# Side-chain swaps in a minibinder against a bacterial ubiquinol-cytochrome C chaperone

Target chaperone, possibly a single domain: MFSIFKTHDKPYEKEAIQLYTMAMNRARHPYFFDILDVPDTMDGRFEMLALHVFLIMNRLLEAEDEERGKEVSQALFDVMFADMDQSLRQVGLGDMTVPKRMRFLMKGFNGRSHIYAEALKQKTDDSLMAALSKNVYEGKAEQEKLKKLTAYIRGCHKGLEKQSVEPILSGSVNFGEL

Starting 67-residue binder: MDKKKLQILLIMARFILRYFRPDDDDDDDDDEELQFLQNIVDNFFDDDGTGELTDEELERLIEILDD

Here is the predicted structure of the unmutated complex.
Amino acid sequence: MFSIFKTHDKPYEKEAIQLYTMAMNRARHPYFFDILDVPDTMDGRFEMLALHVFLIMNRLLEAEDEERGKEVSQALFDVMFADMDQSLRQVGLGDMTVPKRMRFLMKGFNGRSHIYAEALKQKTDDSLMAALSKNVYEGKAEQEKLKKLTAYIRGCHKGLEKQSVEPILSGSVNFGEL
Amino acid sequence: MDKKKLQILLIMARFILRYFRPDDDDDDDDDEELQFLQNIVDNFFDDDGTGELTDEELERLIEILDD
Repeated sequence: MFSIFKTHDKPYEKEAIQLYTMAMNRARHPYFFDILDVPDTMDGRFEMLALHVFLIMNRLLEAEDEERGKEVSQALFDVMFADMDQSLRQVGLGDMTVPKRMRFLMKGFNGRSHIYAEALKQKTDDSLMAALSKNVYEGKAEQEKLKKLTAYIRGCHKGLEKQSVEPILSGSVNFGEL
Repeated sequence: MDKKKLQILLIMARFILRYFRPDDDDDDDDDEELQFLQNIVDNFFDDDGTGELTDEELERLIEILDD
């Protein structure tokens, strides 16, 4: 299981790697862990990465070029979970355990994406705060930290909605200032 | 179900099929879930597919891919 996919068989792979790298670099920012108290665990790191990848996919799936939006989203999802597979193996999970963990993570990503997409359709932040409290903080967040993370995610969403999708389809995303 | 949720489920289904069935080698475990997912993906991505799901197919897709 050295490589889970042949990279040459995937359209938009370069664009997806660029988007994924930007999402990962932002999701790892110390601000979230040191200031907003996101748990600095494998689970908390996955939650932050999943949030940023979701924000990109949510925007891409609104592209007027629906087919290109879907295919870049597919490539981004594939890159994320290829990276998850490699990361699990690097921390020492065996060949029989990694596929089970991968299925668990993908189901979790899908459930989170649905909840966040529904919450972001609402004009108030109540649903988004509840989702972030449960998924990121396990219900243990200080309200001030939770409000700041909520405002950050809402700001990213609003910023992406205002951006032209063409740069994002080409592998360039801007999450705005922290 | 809205259009975006279905698109994400299909994205996940396509990944799962490539990850658990990497070649067209009918694998040793006759996994009914993988065959179901293959039929769904074929229906949406083959030239002669309908691009529609029955209520039963949609419920099963959600059961397999969503918590």

The site was mostly helical, with the target's hydrophobic Met57, Leu61, Phe77, Phe81, Met102 and Met106 accompanied by charged residues such as Glu62, Asp85, Arg103 and Lys107. The binder's first helix made most of the starting contacts.

All structures and binding effects here were predicted by computation, and none was measured. Each variant was built on and compared with the reference, the best design so far.

## 1. Lys4Phe and Arg18Phe

In helix 1, Lys4 had hydrogen-bonded to target Asn58 and paired with Glu62, while Arg18 met target Phe5 and Asp78. The swaps were predicted to be neutral, and the starting design remained the reference. Phe4 lay against target Phe54, Leu61 and Ala117, and Phe18 against target Ile4. New nonpolar contact may have offset the lost salt bridges.

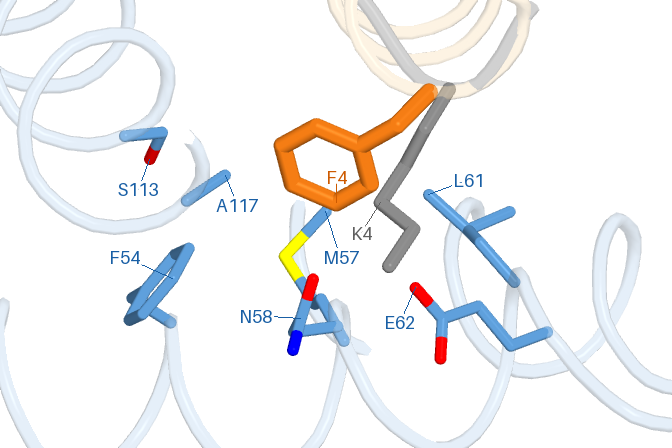
Lys4Phe, with the old side chain gray, the new one orange, and target residues including Phe54, Leu61 and Glu62 blue. Dashes in these pictures mark polar contacts in a single prediction; the description keeps to bonds found in a majority of the models.

## 2. Ile11Gln and Arg14Glu

Midway along helix 1, Ile11 had nestled among target Met57, Ser73, Gln74 and Phe77, and Arg14 had paired with target Glu71. This variant was far less likely to bind, by the model. It had no reliable pose. Burying a polar amide or facing Glu71 with another acid could each explain the loss.

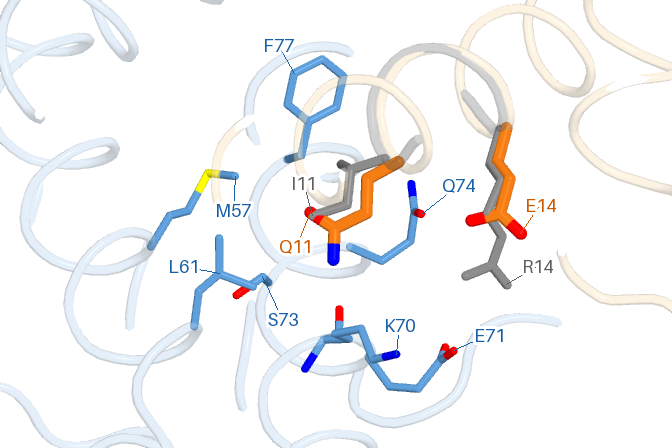
Ile11Gln and Arg14Glu overlaid on the earlier pose, near target Met57, Glu71 and Phe77.

## 3. Lys4Ser and Tyr19Met

Lys4 had engaged target Asn58, Leu61 and Glu62. At the helix's other end, Tyr19 had hydrogen-bonded to target Asp85 and touched Ile4, Pro99 and Met102. The pair underperformed badly in silico. The binder could not be placed confidently, perhaps because both ends of the helix lost polar anchors.

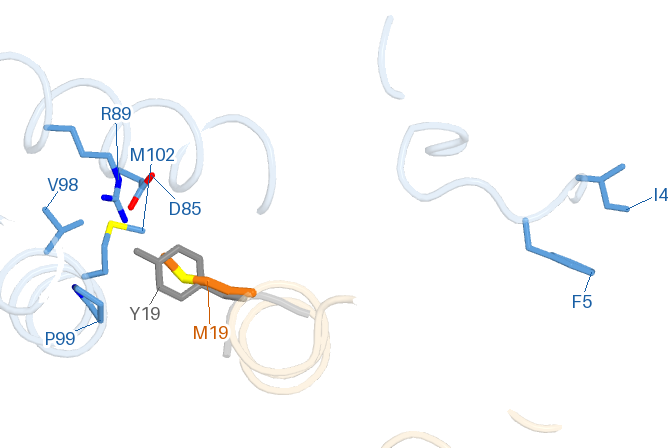
Tyr19Met beside target Asp85, Pro99 and Met102.

## 4. Lys4Trp and Leu9Thr

Lys4 had formed its salt bridge with target Glu62, whereas Leu9, also in helix 1, only grazed target Asn110. The swaps were expected to hurt greatly. Yet Trp4 kept a hydrogen bond to target Asn58 and reached Phe54 and Ala117, and Thr9 bonded to target His114. The salt bridge and binder Leu65's backbone bond to target Asn110 disappeared, but the contacts did not readily explain so large a drop.

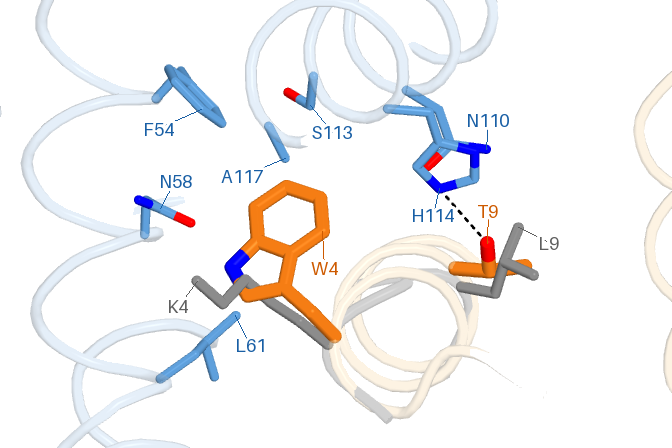
Lys4Trp and Leu9Thr near target Phe54, Asn58 and His114.

## 5. Met12Trp and Asp29Tyr

Met12, in helix 1, had rested against target Phe77, Met106, Lys107 and Asn110, while loop residue Asp29 had no lasting contact. The variant was a better predicted binder and became the reference.

Trp12 kept the same partners, possibly filling the space more completely with its broad ring. Tyr29 lay against target Arg103 and hydrogen-bonded to it, and binder Asp28 replaced binder Glu33 as that arginine's salt-bridge partner. An aromatic ring beside an acid suits arginine's flat, charged end, but neither swap could be credited alone.

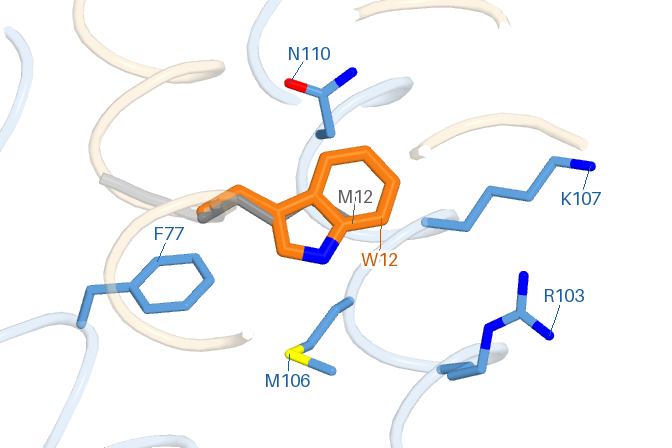
Met12Trp among target Phe77, Met106, Lys107 and Asn110.

## 6. Ile8Arg and Asp48Gly

Ile8, in helix 1, had touched target Leu61, and loop residue Asp48 had no steady partner. The combination was predicted to be strongly deleterious. No dependable pose emerged. A charge forced against a hydrophobic patch was the likelier cause, although glycine might also have loosened the loop.

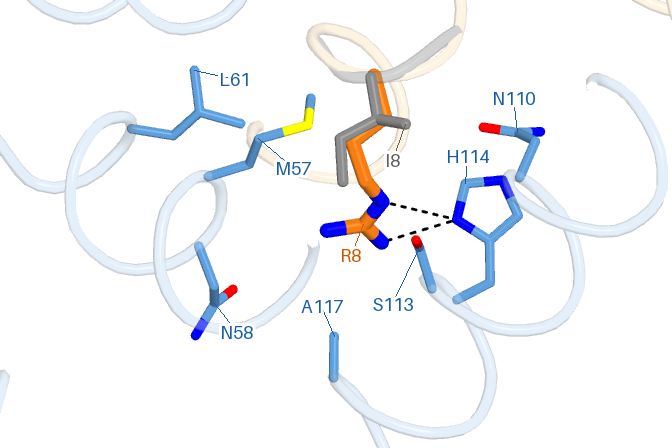
Ile8Arg near target Met57, Leu61 and Ser113.

## 7. Lys5Arg and Ile8Met

In helix 1, Lys5 had leaned on target His114 and Ile8 on target Leu61. Predicted binding was essentially unchanged, so the reference stayed. Arg5 added a hydrogen bond to target Asn110 and Met8 extended to target Met57 and Phe109, while binder Lys4 lost some contact with target Asn58. Position 8 apparently tolerated another nonpolar side chain.

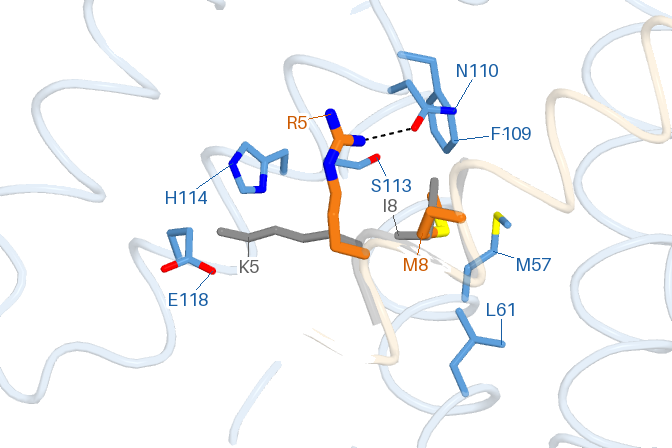
Ile8Met and Lys5Arg with target Met57, Leu61, Asn110 and His114.

## 8. Asp25Ser and Asp28Phe

In the loop after helix 1, Asp25 had no regular contact, and Asp28 had paired with target Arg103. The variant performed about like the reference in silico and was not kept. Ser25 remained unengaged, while Phe28 spread over target Pro99, Lys100 and Arg103. Packing may have compensated for the missing salt bridge.

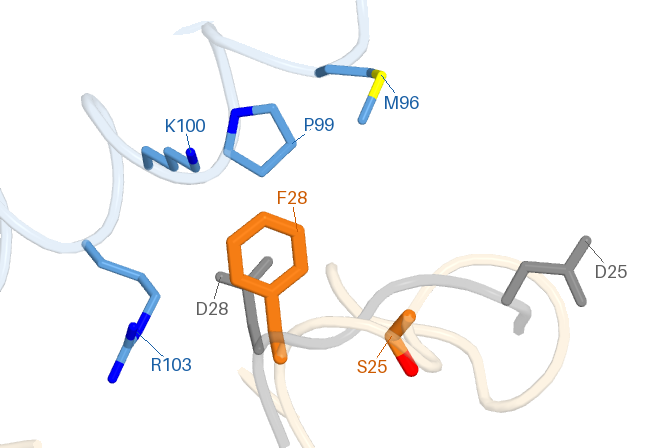
Asp28Phe and Asp25Ser near target Pro99, Lys100 and Arg103.

## 9. Asp2Tyr and Phe44Tyr

Near the N-terminus, Asp2 had formed a salt bridge with target Lys121. Phe44, in helix 2, had met target Lys70 through packing and a backbone hydrogen bond. The result was a much poorer predicted binder. Tyr44 preserved those contacts, but Tyr2 only brushed Lys121, and binder Ile8 and Ile16 lost their packing on target Leu61 and Met106, respectively. Removing the charge pair may have unsettled helix 1.

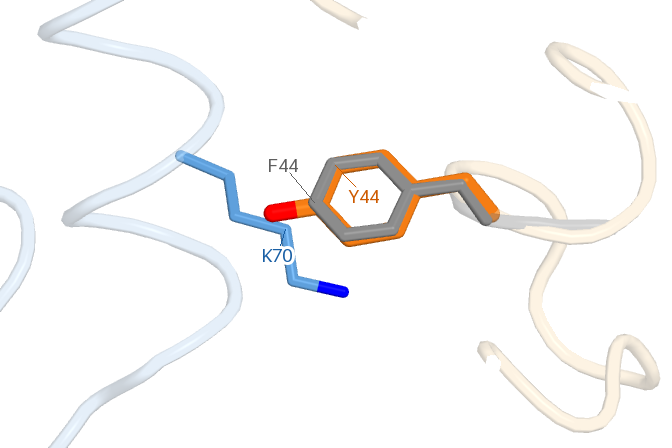
Phe44Tyr beside target Lys70.

## 10. Tyr19Phe and Asp66Gly

Tyr19 had hydrogen-bonded to target Asp85, and Asp66, in helix 3, had held target Lys107 by a salt bridge and a backbone bond. By the model, binding became far less likely. No trustworthy pose was found. Phenylalanine lacks the hydroxyl for bonding to Asp85, and glycine can fray a helix, so either could have contributed.

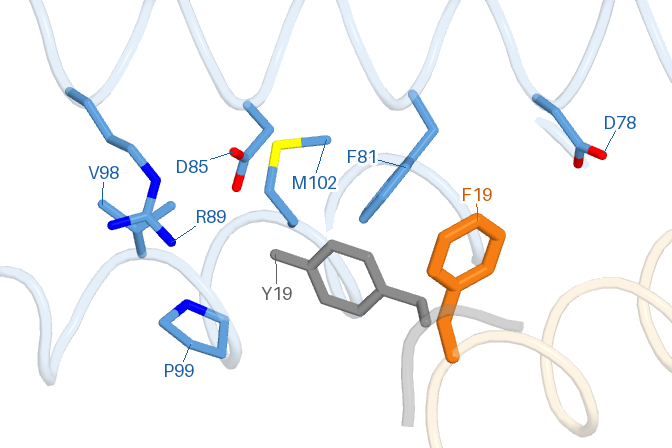
Tyr19Phe near target Phe81, Asp85 and Pro99.

## 11. Phe20Trp and Phe45Ile

Phe20, just beyond helix 1, had touched target Pro99 and Arg103, and Phe45, in helix 2, had touched target Lys70. These swaps were expected to hurt severely. The pose was too uncertain to assign contacts. The larger ring may have crowded the interface, or isoleucine may have disturbed the binder's own packing.

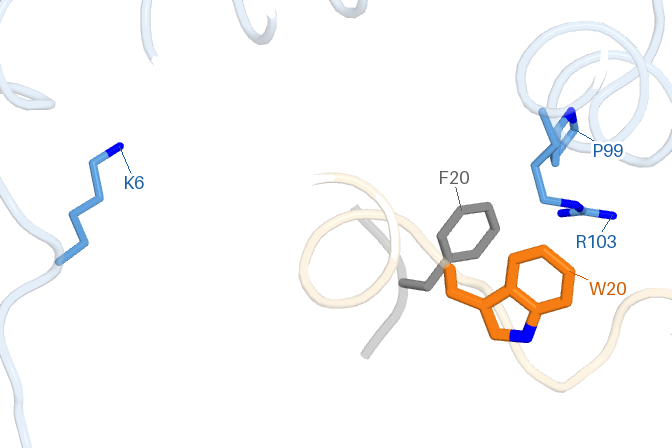
Phe20Trp beside target Pro99 and Arg103.

## 12. Arg14Asn and Phe15Tyr

Arg14 had paired with target Glu71, and its helix neighbor Phe15 had sat among target Phe5, Phe77, Asp78, Phe81, Met102 and Met106. The variant underperformed by a wide margin in silico. Asn14 bonded to target Gln74 but offered no salt bridge, Tyr15 lost target Phe5 and Met102, and binder Tyr19 lost its bond to target Asp85. Besides the missing charge, the added hydroxyl may have suited this largely nonpolar pocket poorly.

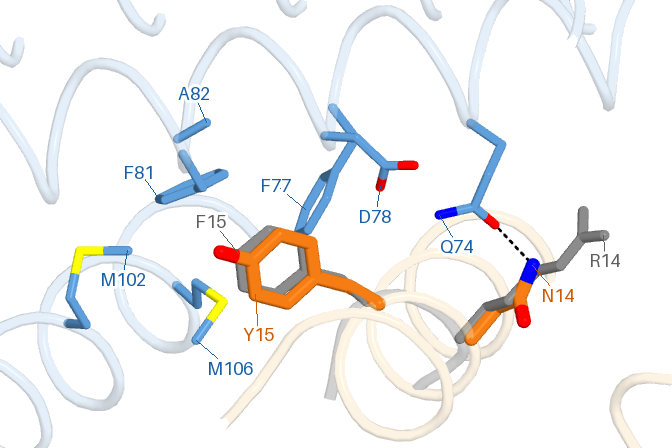
Phe15Tyr and Arg14Asn with target Gln74, Phe77 and Phe81.

## 13. Lys4Leu and Asp66Glu

Lys4 had bonded to target Asn58 and Glu62, and Asp66 to target Lys107. The pair was predicted to be deleterious. Leu4 reached target Phe54 and Ala117, and Glu66 kept the backbone bond while adding a hydrogen bond to target Asn110. Both positions lost their salt bridges, however, as did binder Lys3 with target Glu66, which may have outweighed the gains.

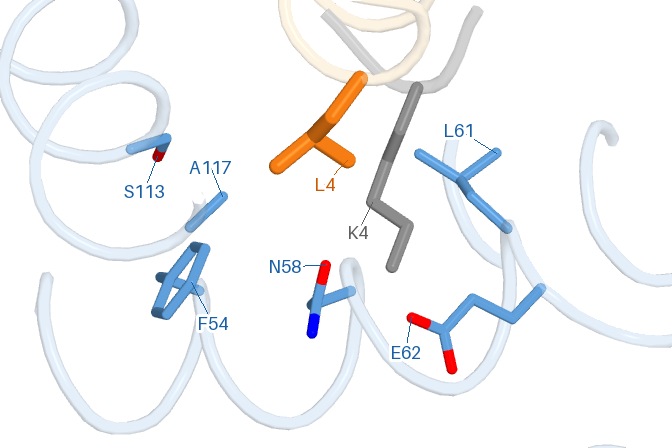
Lys4Leu near target Phe54, Asn58 and Glu62.

## 14. Leu10Asn and Phe45Leu

Leu10, in helix 1, had only skimmed target Gln74, while Phe45 rested on target Lys70. This variant was a far poorer predicted binder. Asn10 stayed marginal, Leu45 had no steady contact, and binder Arg14 lost its salt bridge to target Glu71. Asparagine is a poor helix former, so weakened support for the binding helix was one possible cause.

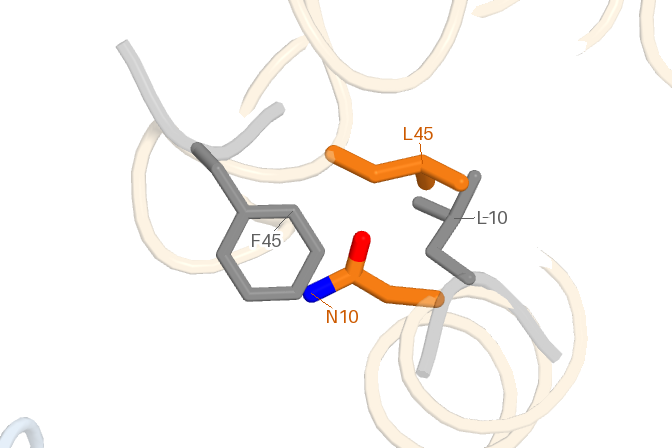
Phe45Leu and Leu10Asn, with the old binder overlaid on the new pose and no target residue near enough to draw.

## 15. Lys5Tyr and Phe15Asp

Lys5 had contacted target His114, and Phe15 had occupied the pocket around target Phe77 and Phe81. The model made this variant much less likely to bind. It gave no credible pose, plausibly because aspartate removed the ring and brought a negative charge beside target Asp78.

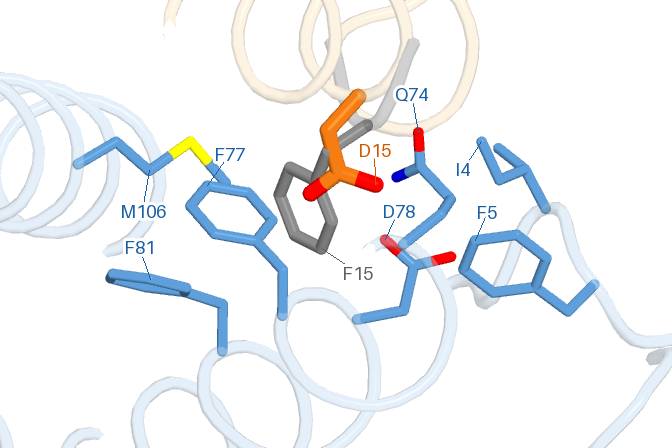
Phe15Asp among target Phe77, Asp78 and Phe81.

## 16. Phe15Val and Asp47Lys

Phe15 had filled that same pocket, while loop residue Asp47 sat near the like charge of target Glu67. Together the swaps were predicted to be highly deleterious. The binder's placement was again uncertain. Lysine could have relieved the repulsion, but valine was probably too small to replace the ring.

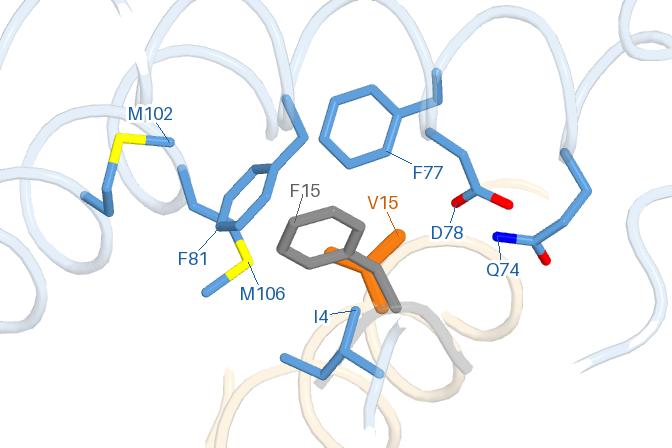
Phe15Val near target Phe77, Phe81 and Met106.

## 17. Leu10Met and Asp66Asn

Leu10 had made only glancing contact with target Gln74, and Asp66 had paired with target Lys107. The variant outperformed the reference in silico and replaced it.

Met10 remained peripheral, and Asn66 kept the backbone bond to Lys107 while trading the salt bridge for packing. Target Lys70 gained contact with binder Gln7 and lost it with binder Phe44. These small shifts did not clearly explain the gain, and neither swap was tested alone.

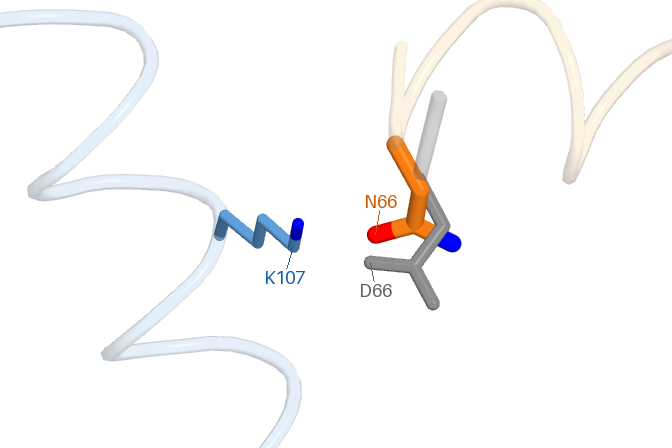
Asp66Asn beside target Lys107.

## The final design and the target's preferences

The best design overall came from variant 17: MDKKKLQILMIWARFILRYFRPDDDDDDYDDEELQFLQNIVDNFFDDDGTGELTDEELERLIEILND

It carried Leu10Met, Met12Trp, Asp29Tyr and Asp66Asn, and was a far better predicted binder than the start, with a confidently modelled interface.

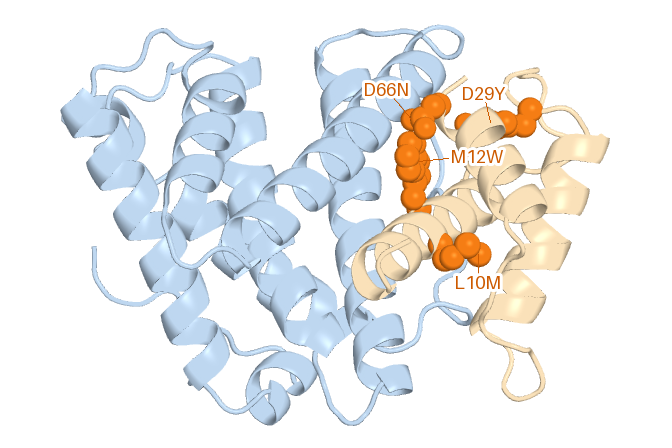
The final complex, with the target pale blue, the binder pale orange and the side chains changed from the start as orange spheres.

Because swaps came in pairs, preferences at single positions remained inferences. The predictions favored a hydrophobic face on binder helix 1: isoleucine or methionine at 8, Ile11 and Trp12 against target Phe77, and Phe15 in the aromatic and methionine pocket. Around that face they favored complementary polar groups, with binder Asp2, Arg14 and Tyr19 meeting target Lys121, Glu71 and Asp85, respectively. No variant replacing binder Lys4 came out ahead, though the one with phenylalanine held level.

Elsewhere on the binder, the predictions favored Tyr29 with an acid or aromatic ring at 28 to meet target Arg103, Met10 together with Asn66, and retention of Phe20 and Phe45. They argued against charged or polar side chains at 8, 11 and 15, a small residue at 15, and removal of the hydroxyl at 19.